Substitutions in a minibinder against a DUF302 domain-containing protein

The target is a DUF302 domain-containing protein from Gammaproteobacteria, and the sequence used here may be one domain of it. Its binding site runs along a helix, through a short loop and onto a strand, with a second helix close by.

Target sequence: MRNTLVRYSLWLLGWLTFFSLPSQATILTELLSPFSFEETQQRIESKLLQSGMILFSCIDHSKAAEKVQMQLPKTLVLIYGNPKGGTPLMQKYPLLALDLPLRVLLREDSKKNTWVVFYGVDSLVANHNIKPAEIAVLNRSEQLIRSVLEKEKNLQ

The starting minibinder, 89 residues long: DDDDYDDYLYKRLEYLFDKFAETDPLVAIIINIAINVIYNDYYDYDYRKDVLKRLGIKSEDDLKDELKKYLDDDEFEIVMEVLRKIFRR

Predicted starting complex, target first:
């Protein structure tokens, strides 16, 4: 005599995993420059200007520190943008005006390496829920900065 | 209107920038510095001068010599009208 009992337990539904979404906090992009601090600055300024950007300001924090008899390694912020690209974005995403015009930080570390630091496109998109169809202006701005930091290929 | 002349200068400078942007980087950069000056009314002329100096343009005469390589007399005067302010402030 064969006894076959098929019972399904519903207690397996207790496998609740807490899915933690990754933090959408501001993400800094930090790039090592192959150039000196001064050459990095000149190359970024020239690239932005050649591309038709406006250089609104240069805030030199290390010079400001010297004026109050304090020291910082070389540290400056370039403030740049293009109202032709930025204005349509702010019309759709008004709070983006807090993060525009764009900023790029140049800083020298204790080993005399030059770092280029900015909020990447992904950070701006996440903070403002910018739709993919509307990120091209921001992507181009980021690619301009990145292109400066590529070592020359042996282009003739 | 009083702002019509600045709009005229901006449109002329934008045309000149587009003309040189792909072929002659230094003169295109100089023209865009002029656009930056107009767009920002009064702004850090010392910073603009420092940018020019980093490009090898250390005086108004250096600026004139570079522009004359590329611009006719009318174009030259449009750019110089804006940029001489940087060296004369």
């Amino acid at each position: 005599m064969r006894n076959t009992l098929v019972r399904y337990s519903l207690w397996l539904l207790g496998w609740l995993t807490f899915f933690s979404l990754p933090s959408q906090a501001t993400i800094l992009t930090e790039l090592l420059s192959p150039f000196s601090f001064e050459e990095t600055q000149q190359r970024i300024e020239s690239k932005l200007l050649q591309s038709g950007m406006i250089l609104f300001s240069c805030i030199d924090h290390s010079k400001a520190a010297e004026k109050v008899q304090m020291q910082l390694p070389k540290t400056l912020v370039l403030i740049y943008g293009n109202p032709k690209g930025g204005t349509p974005l702010m019309q759709k995403y008004p709070l983006l005006a807090l993060d525009l015009p764009l900023r790029v930080l140049l800083r020298e570390d204790s080993k005399k390496n030059t770092w280029v630091v900015f909020y990447g496109v992904d950070s701006l998109v996440a903070n403002h829920n910018i739709k993919p169809a509307e990120i091209a202006v921001l992507n181009r701005s980021e690619q301009l900065i990145r292109s400066v930091l590529e070592k020359e290929k042996n282009l003739q | 209107d009083d702002d019509d002349y600045d709009d005229y200068l901006y449109k002329r400078l934008e045309y000149l920038f587009d003309k040189f942007a792909e072929t002659d980087p230094l003169v295109a950069i100089i023209i865009n510095i002029a656009i930056n000056v107009i767009y920002n009314d009064y702004y850090d002329y010392d910073y603009r001068k420092d940018v020019l100096k980093r490009l090898g343009i250390k005086s108004e005469d250096d600026l004139k010599d570079e522009l004359k390589k590329y611009l006719d007399d009318d174009e030259f005067e449009i750019v110089m009208e804006v940029l001489r302010k940087i060296f004369r402030r």

Binder helix 1 lies beside target Gln50, Gly52 and Lys84, helix 2 crosses from target Leu49 to the strand at Ile54 and Phe56, and helix 3 meets the strand and target Glu45. All structures and binding effects here are computed predictions, and experiments might show something different. Each mutant is built on the template, the best design so far, and compared with it.

The first mutant combines Tyr10Trp and Phe17Leu in helix 1, and predicted affinity decreases. Either ring at position 10 only grazes target Lys84. Phe17 rests against target Gln50 and Gly52, which the smaller leucine hardly reaches. That loss may outweigh the contacts gained by binder Ala21, Asn32 and Asn36. The starting design remains the template.

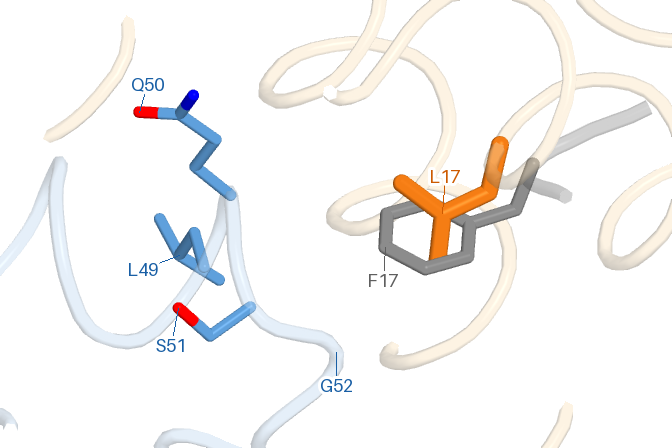
Phe17Leu beside target Gln50 and Gly52, with the old side chain gray, the new one orange and target residues blue. In every panel, a dashed line is a polar contact in that particular model; the text counts only contacts that most of the models share.

Glu14Val, Phe17Tyr and Arg54Asn together are strongly disfavored by the calculation. Tyr17 keeps the ring packing and adds hydrogen bonds to the target backbone at Gln50 and Gly52. However, the salt bridges from Glu14 to target Lys84 and from Arg54 to target Glu45 disappear. Neutral side chains cannot replace these charge pairs, a likely reason the mutant is dropped.

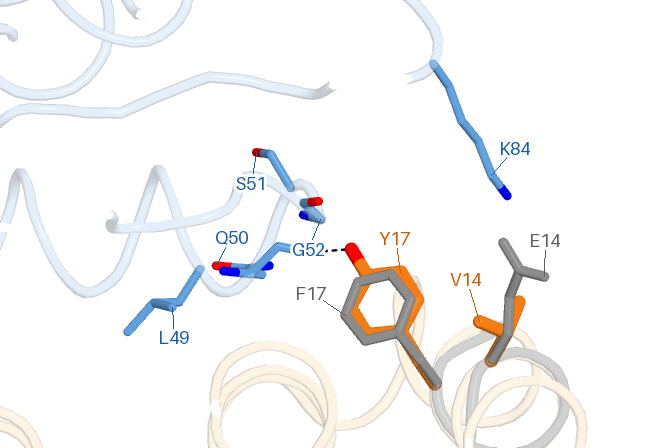
Phe17Tyr and Glu14Val with target Gln50, Gly52 and Lys84.

In the loop after binder helix 2, Tyr42Gly and Asp44Asn are predicted to be beneficial. Neither original residue holds a steady contact with the target, nor does Gly42, but Asn44 hydrogen bonds to the backbone of target Phe56. An amide can donate a hydrogen bond where a carboxylate cannot, and glycine may help the loop turn. Their shares are unknown, and both enter the template.

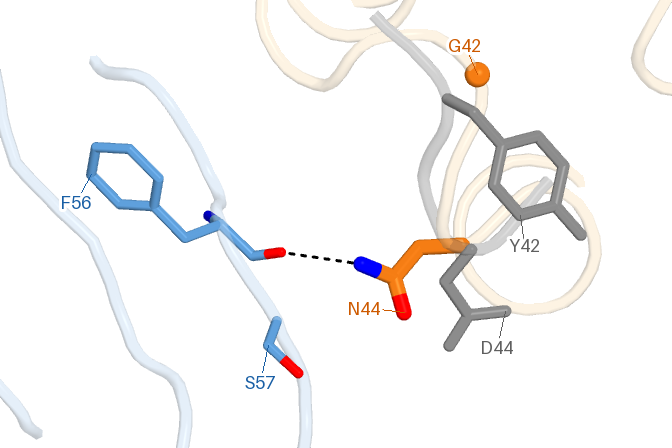
Asp44Asn and Tyr42Gly with target Phe56 and Ser57.

With Phe17His, Ala21Met and Val51Ile, predicted affinity is essentially unchanged. His17 trades ring packing for a hydrogen bond to the backbone of target Gln50. Met21 reaches target Ser51 and bonds to Gln50 through its own backbone, while Ile51 in helix 3 settles against target Leu49. Binder Asn32 also gains packing, but Arg54 loses its contact with target Gln42. Gains and losses may cancel, and the template is kept.

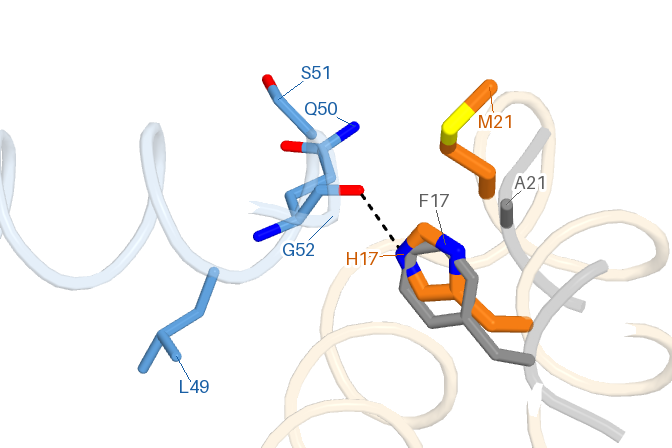
Phe17His and Ala21Met beside target Leu49 through Gly52.

Predicted affinity decreases sharply when Phe17Tyr is combined with Asn36Gln and Asn40Tyr. Tyr17 and Gln36 both hydrogen bond to the target backbone, while Tyr40 exchanges a bond to the backbone of target Phe56 for packing against Ile54 and Phe56. Meanwhile, binder Tyr39 loses those same partners, and Asn32 loses target Gly52. The larger side chains on helix 2 may displace their neighbors, so new contacts need to be weighed against lost ones.

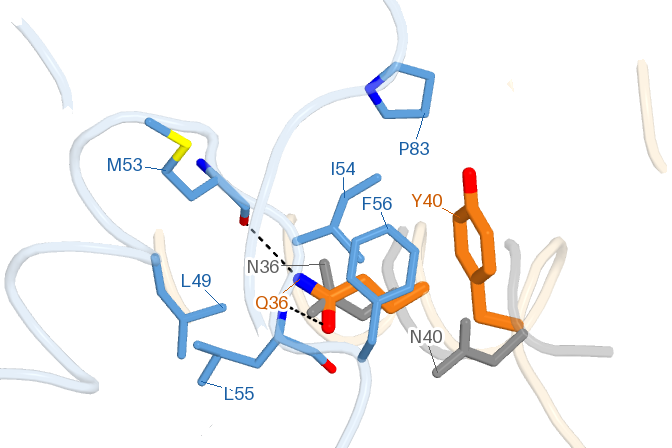
Asn36Gln and Asn40Tyr along target Met53 through Phe56.

The mutant carrying Tyr10Lys, Ile33Leu and Tyr47Arg is predicted to be highly deleterious. Position 10 gives up only a marginal contact, and Leu33 still meets target Leu49. In helix 3, Tyr47 hydrogen bonds to target Glu45 and lies across Glu45, Leu55, Ser57 and Cys58. Arginine forms a salt bridge with Glu45 but keeps only the Cys58 packing, and binder Arg48 loses its bond to the target Leu55 backbone. A charge pair seems a poor exchange for the broad ring.

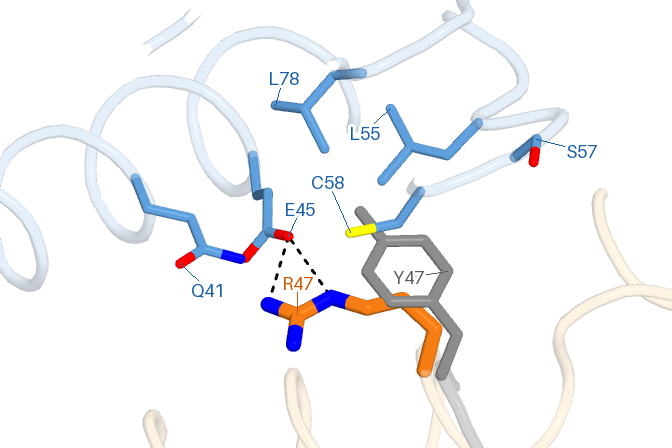
Tyr47Arg among target Glu45, Leu55, Ser57 and Cys58.

Pairing Phe17Tyr with Asn36Val brings a large decrease in predicted affinity. Tyr17 again bonds to the target backbone. Val36 still touches target Ile54 but has no amide to bond to the Leu55 backbone, and binder Tyr39 comes away from target Ile54, Phe56 and Pro83. Asn36 may hold helix 2 in register with the strand, although both of its replacements come with Tyr17, which could share the blame.

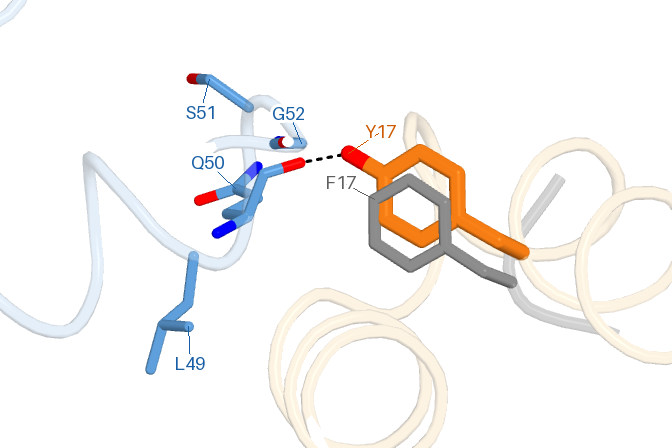
Phe17Tyr beside target Gln50 and Gly52.

Ala21Met alone is predicted to be neutral. Like alanine, methionine here only brushes target Gln50, so the longer side chain adds no steady contact. The template still differs from the start only by Gly42 and Asn44.

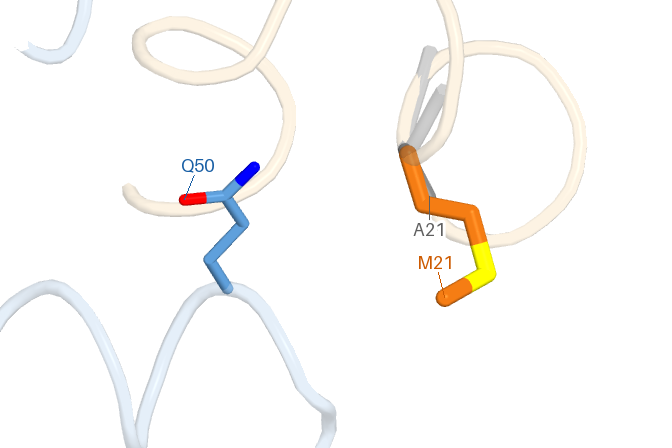
Ala21Met near target Gln50.

Tyr39Leu in helix 2 and Leu55Phe in helix 3 are heavily disfavored as a pair by the calculation. Tyr39 spans target Ile54, Phe56 and Pro83, whereas leucine reaches only Ile54. Binder Phe55 makes firmer contact with target Ser46, apparently without compensating. The nonpolar patch under position 39 probably suits a wide aromatic face better than a compact branched group.

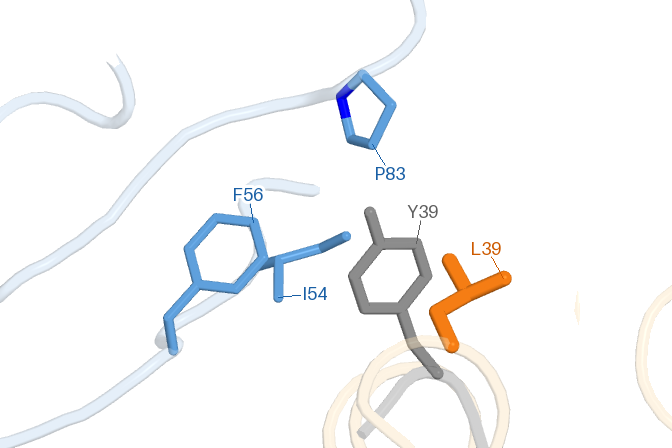
Tyr39Leu with target Ile54, Phe56 and Pro83.

Phe17His and Ala21Met return, now with Tyr43Gln, and predicted affinity increases. As before, His17 bonds to the target Gln50 backbone, Met21 engages target Gln50 and Ser51, and binder Asn32 gains packing against target Leu49. Loop position 43 has no steady target contact with either side chain. The earlier, neutral combination has Ile51 and Tyr43 where this one has Val51 and Gln43, and the contacts do not clearly explain the difference. All three substitutions join the template.

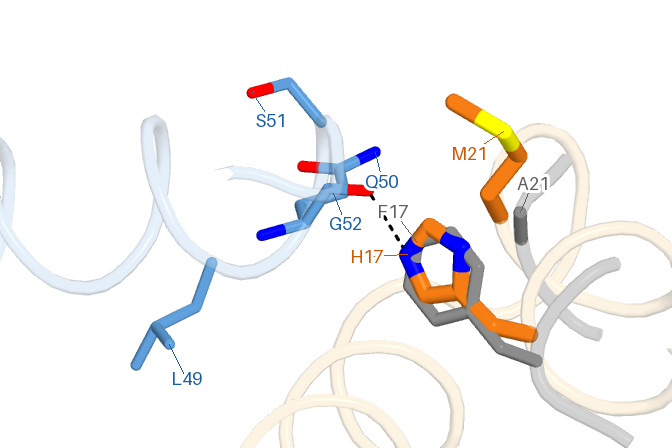
Phe17His and Ala21Met with target Gln50, Ser51 and Gly52.

Asn32Pro, within helix 2, is predicted to be severely deleterious. Asn32 hydrogen bonds to the target backbone at Leu49 and Met53, while proline retains only packing against Leu49. Binder Met21 and Pro25 lose their contacts too. Proline lacks the backbone NH that a helix uses, so distortion may spread the damage.

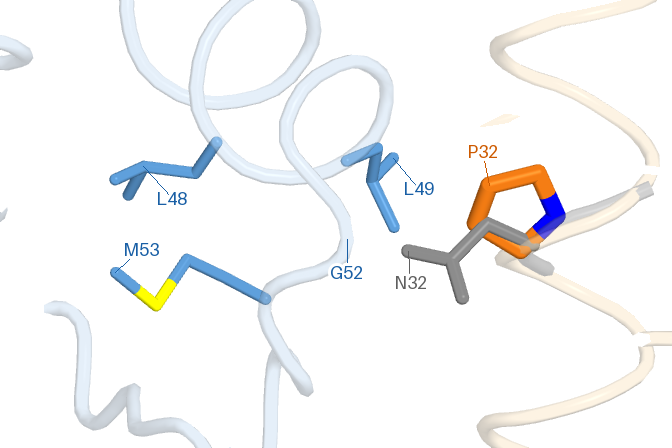
Asn32Pro beside target Leu49, Gly52 and Met53.

At the same position, Asn32Val is disfavored by the calculation, though less strongly. Valine preserves the packing against target Leu49 and Gly52 but cannot make the amide's hydrogen bonds, and Met21 slips off target Ser51. New bonds from binder Tyr10 and Asn36 do not make up the difference. Taken together, the two mutants suggest that Asn32 matters for its polar group as well as its size, and it stays.

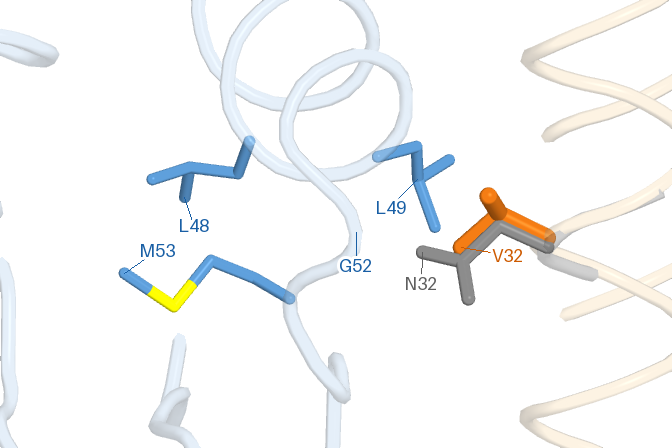
Asn32Val beside target Leu49, Gly52 and Met53.

For Tyr10Phe, Ile33Gln and Asn44His, predicted affinity decreases steeply. Phe10 has no steady target contact. Gln33 still touches target Leu49, but sets a polar group against a nonpolar side chain. His44 leans on target Ser57 and gives up the bond to the Phe56 backbone. Either of these last two changes could be costly, despite contacts gained by binder His17 and Leu55.

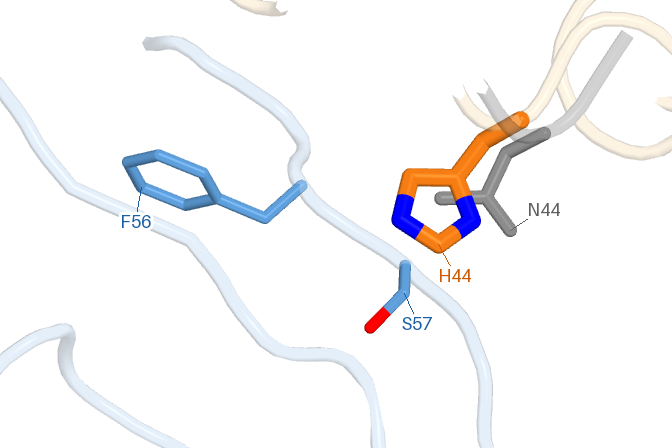
Asn44His near target Phe56 and Ser57.

The calculation strongly disfavors the combination of Ile33Lys, Asn44Asp and Arg48Ile. It yields no reliable bound arrangement, so only the old contacts can guide us. In the template, Ile33 covers target Leu49, while Asn44 and Arg48 bond to the target backbone at Phe56 and Leu55, respectively. Placing a charge against leucine while removing hydrogen bond donors plausibly undermines the interface.

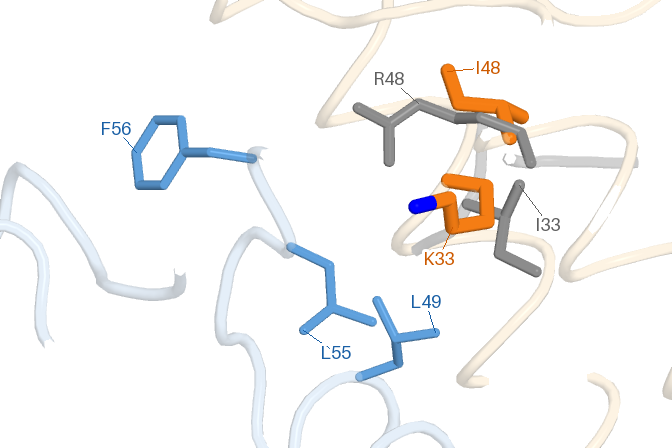
Ile33Lys and Arg48Ile with target Leu49, Leu55 and Phe56.

The single substitution Arg54Met in helix 3 is predicted to be deleterious. Methionine keeps the packing against target Gln42 but cannot form the salt bridge with Glu45. Because a long side chain remains while the charge goes, this comparison points fairly directly to the value of the charge pair. Arg54 is retained.

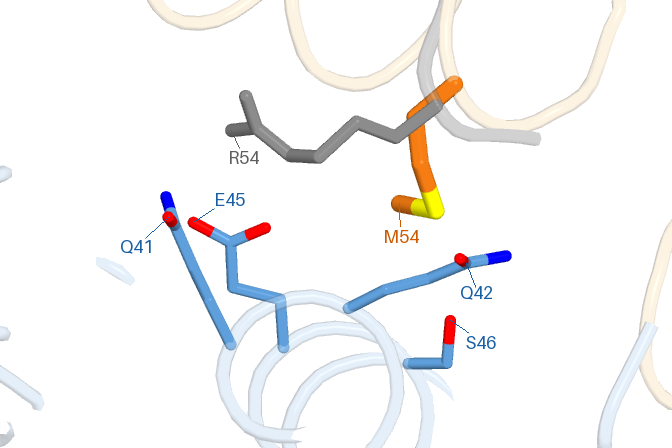
Arg54Met beside target Gln42 and Glu45.

His17Phe, Pro25Gly and Ile33Leu leave predicted affinity about where it is. Phe17 exchanges the histidine's hydrogen bond for packing against target Gln50 and Gly52, Gly25 largely lets go of Gln50, and Leu33 keeps contact with target Leu49. Helix 3 gains some packing while binder Met21 and Asn32 lose some. These shifts appear to balance, and none of the substitutions is adopted.

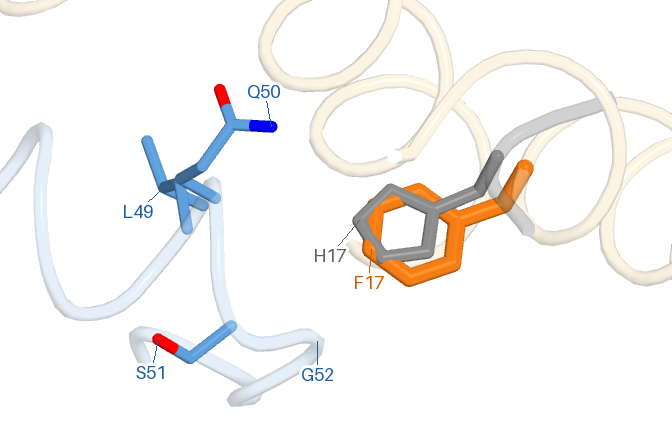
His17Phe beside target Gln50 and Gly52.

Asn40Leu in helix 2 is favored by the calculation. In this template, Asn40 only skims the target strand, whereas leucine fits against target Ile54 and Phe56. Binder Asn36 and Arg48 also gain bonds to the target backbone at Met53 and Phe56, respectively. Unlike the mutant containing Tyr40, this one preserves the Tyr39 contacts, suggesting that leucine covers the nonpolar patch without crowding. Leu40 is carried forward.

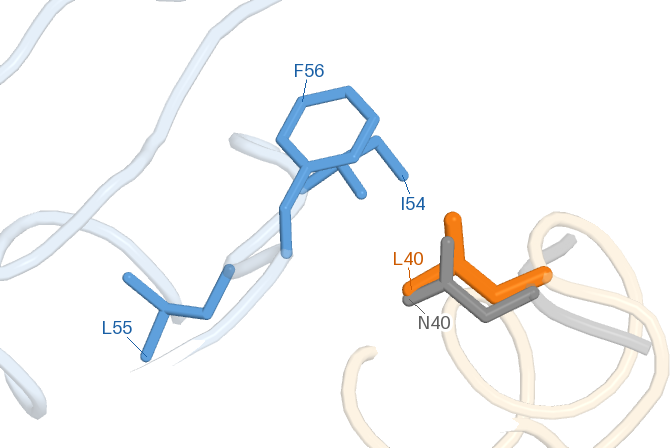
Asn40Leu with target Ile54, Leu55 and Phe56.

Ile29Ala, also in helix 2, is predicted to be neutral. Alanine still touches target Leu49 and Gln50 but no longer reaches Ser46, which binder Leu55 now contacts. That handover may explain why the smaller side chain is tolerated. The template keeps Ile29.

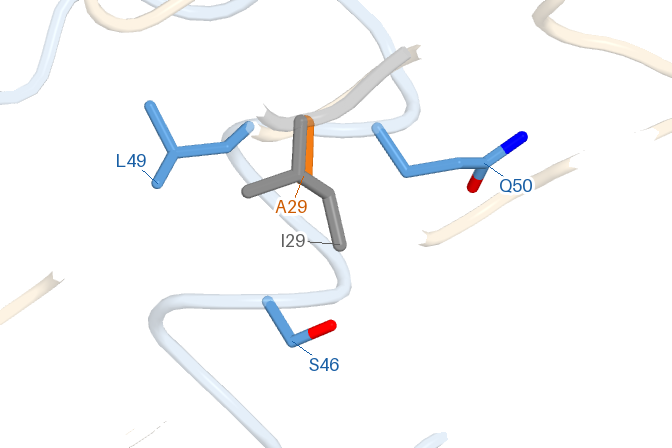
Ile29Ala near target Ser46, Leu49 and Gln50.

The best design overall carries Phe17His, Ala21Met, Asn40Leu, Tyr42Gly, Tyr43Gln and Asp44Asn. The calculation favors it by a wide margin over the start and models its interface with confidence.

Final sequence: DDDDYDDYLYKRLEYLHDKFMETDPLVAIIINIAINVIYLDGQNYDYRKDVLKRLGIKSEDDLKDELKKYLDDDEFEIVMEVLRKIFRR

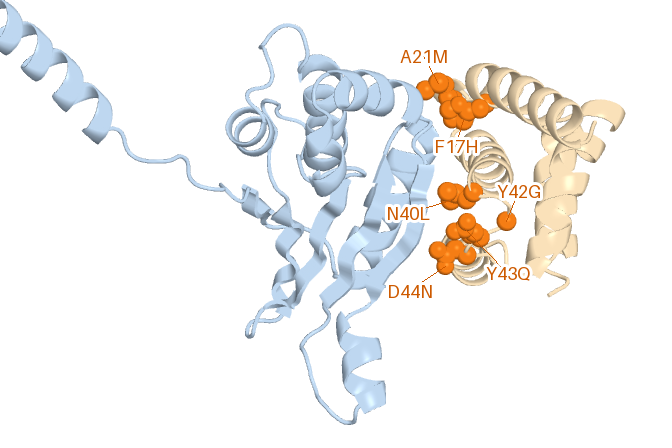
The final complex, with the target pale blue, the binder pale orange and side chains that differ from the start as orange spheres.

Against this target, the predictions favor a binder that hydrogen bonds to the exposed backbone from Leu49 to Phe56 and covers the nonpolar side chains alongside it. The bonds come from short amides at binder positions 32, 36 and 44, supported by Arg48 and His17. The cover comes from an aromatic ring at 39 and leucine at 40 over target Ile54 and Phe56, an aliphatic residue at 33 against target Leu49, and Tyr47 spanning the target's helix and strand. Complementary charges flank this core, with Arg54 facing target Glu45 and, on less direct evidence, Glu14 facing target Lys84.

Binder position 29 tolerates alanine, and position 17 appears to accept histidine or phenylalanine. The predictions argue against proline or valine at 32 and against removing the charge at 54. From combined substitutions only, they also caution against tyrosine at 17, polar or charged residues at 33, replacing the rings at 39 and 47, and changes that pull Tyr39 away from the target strand.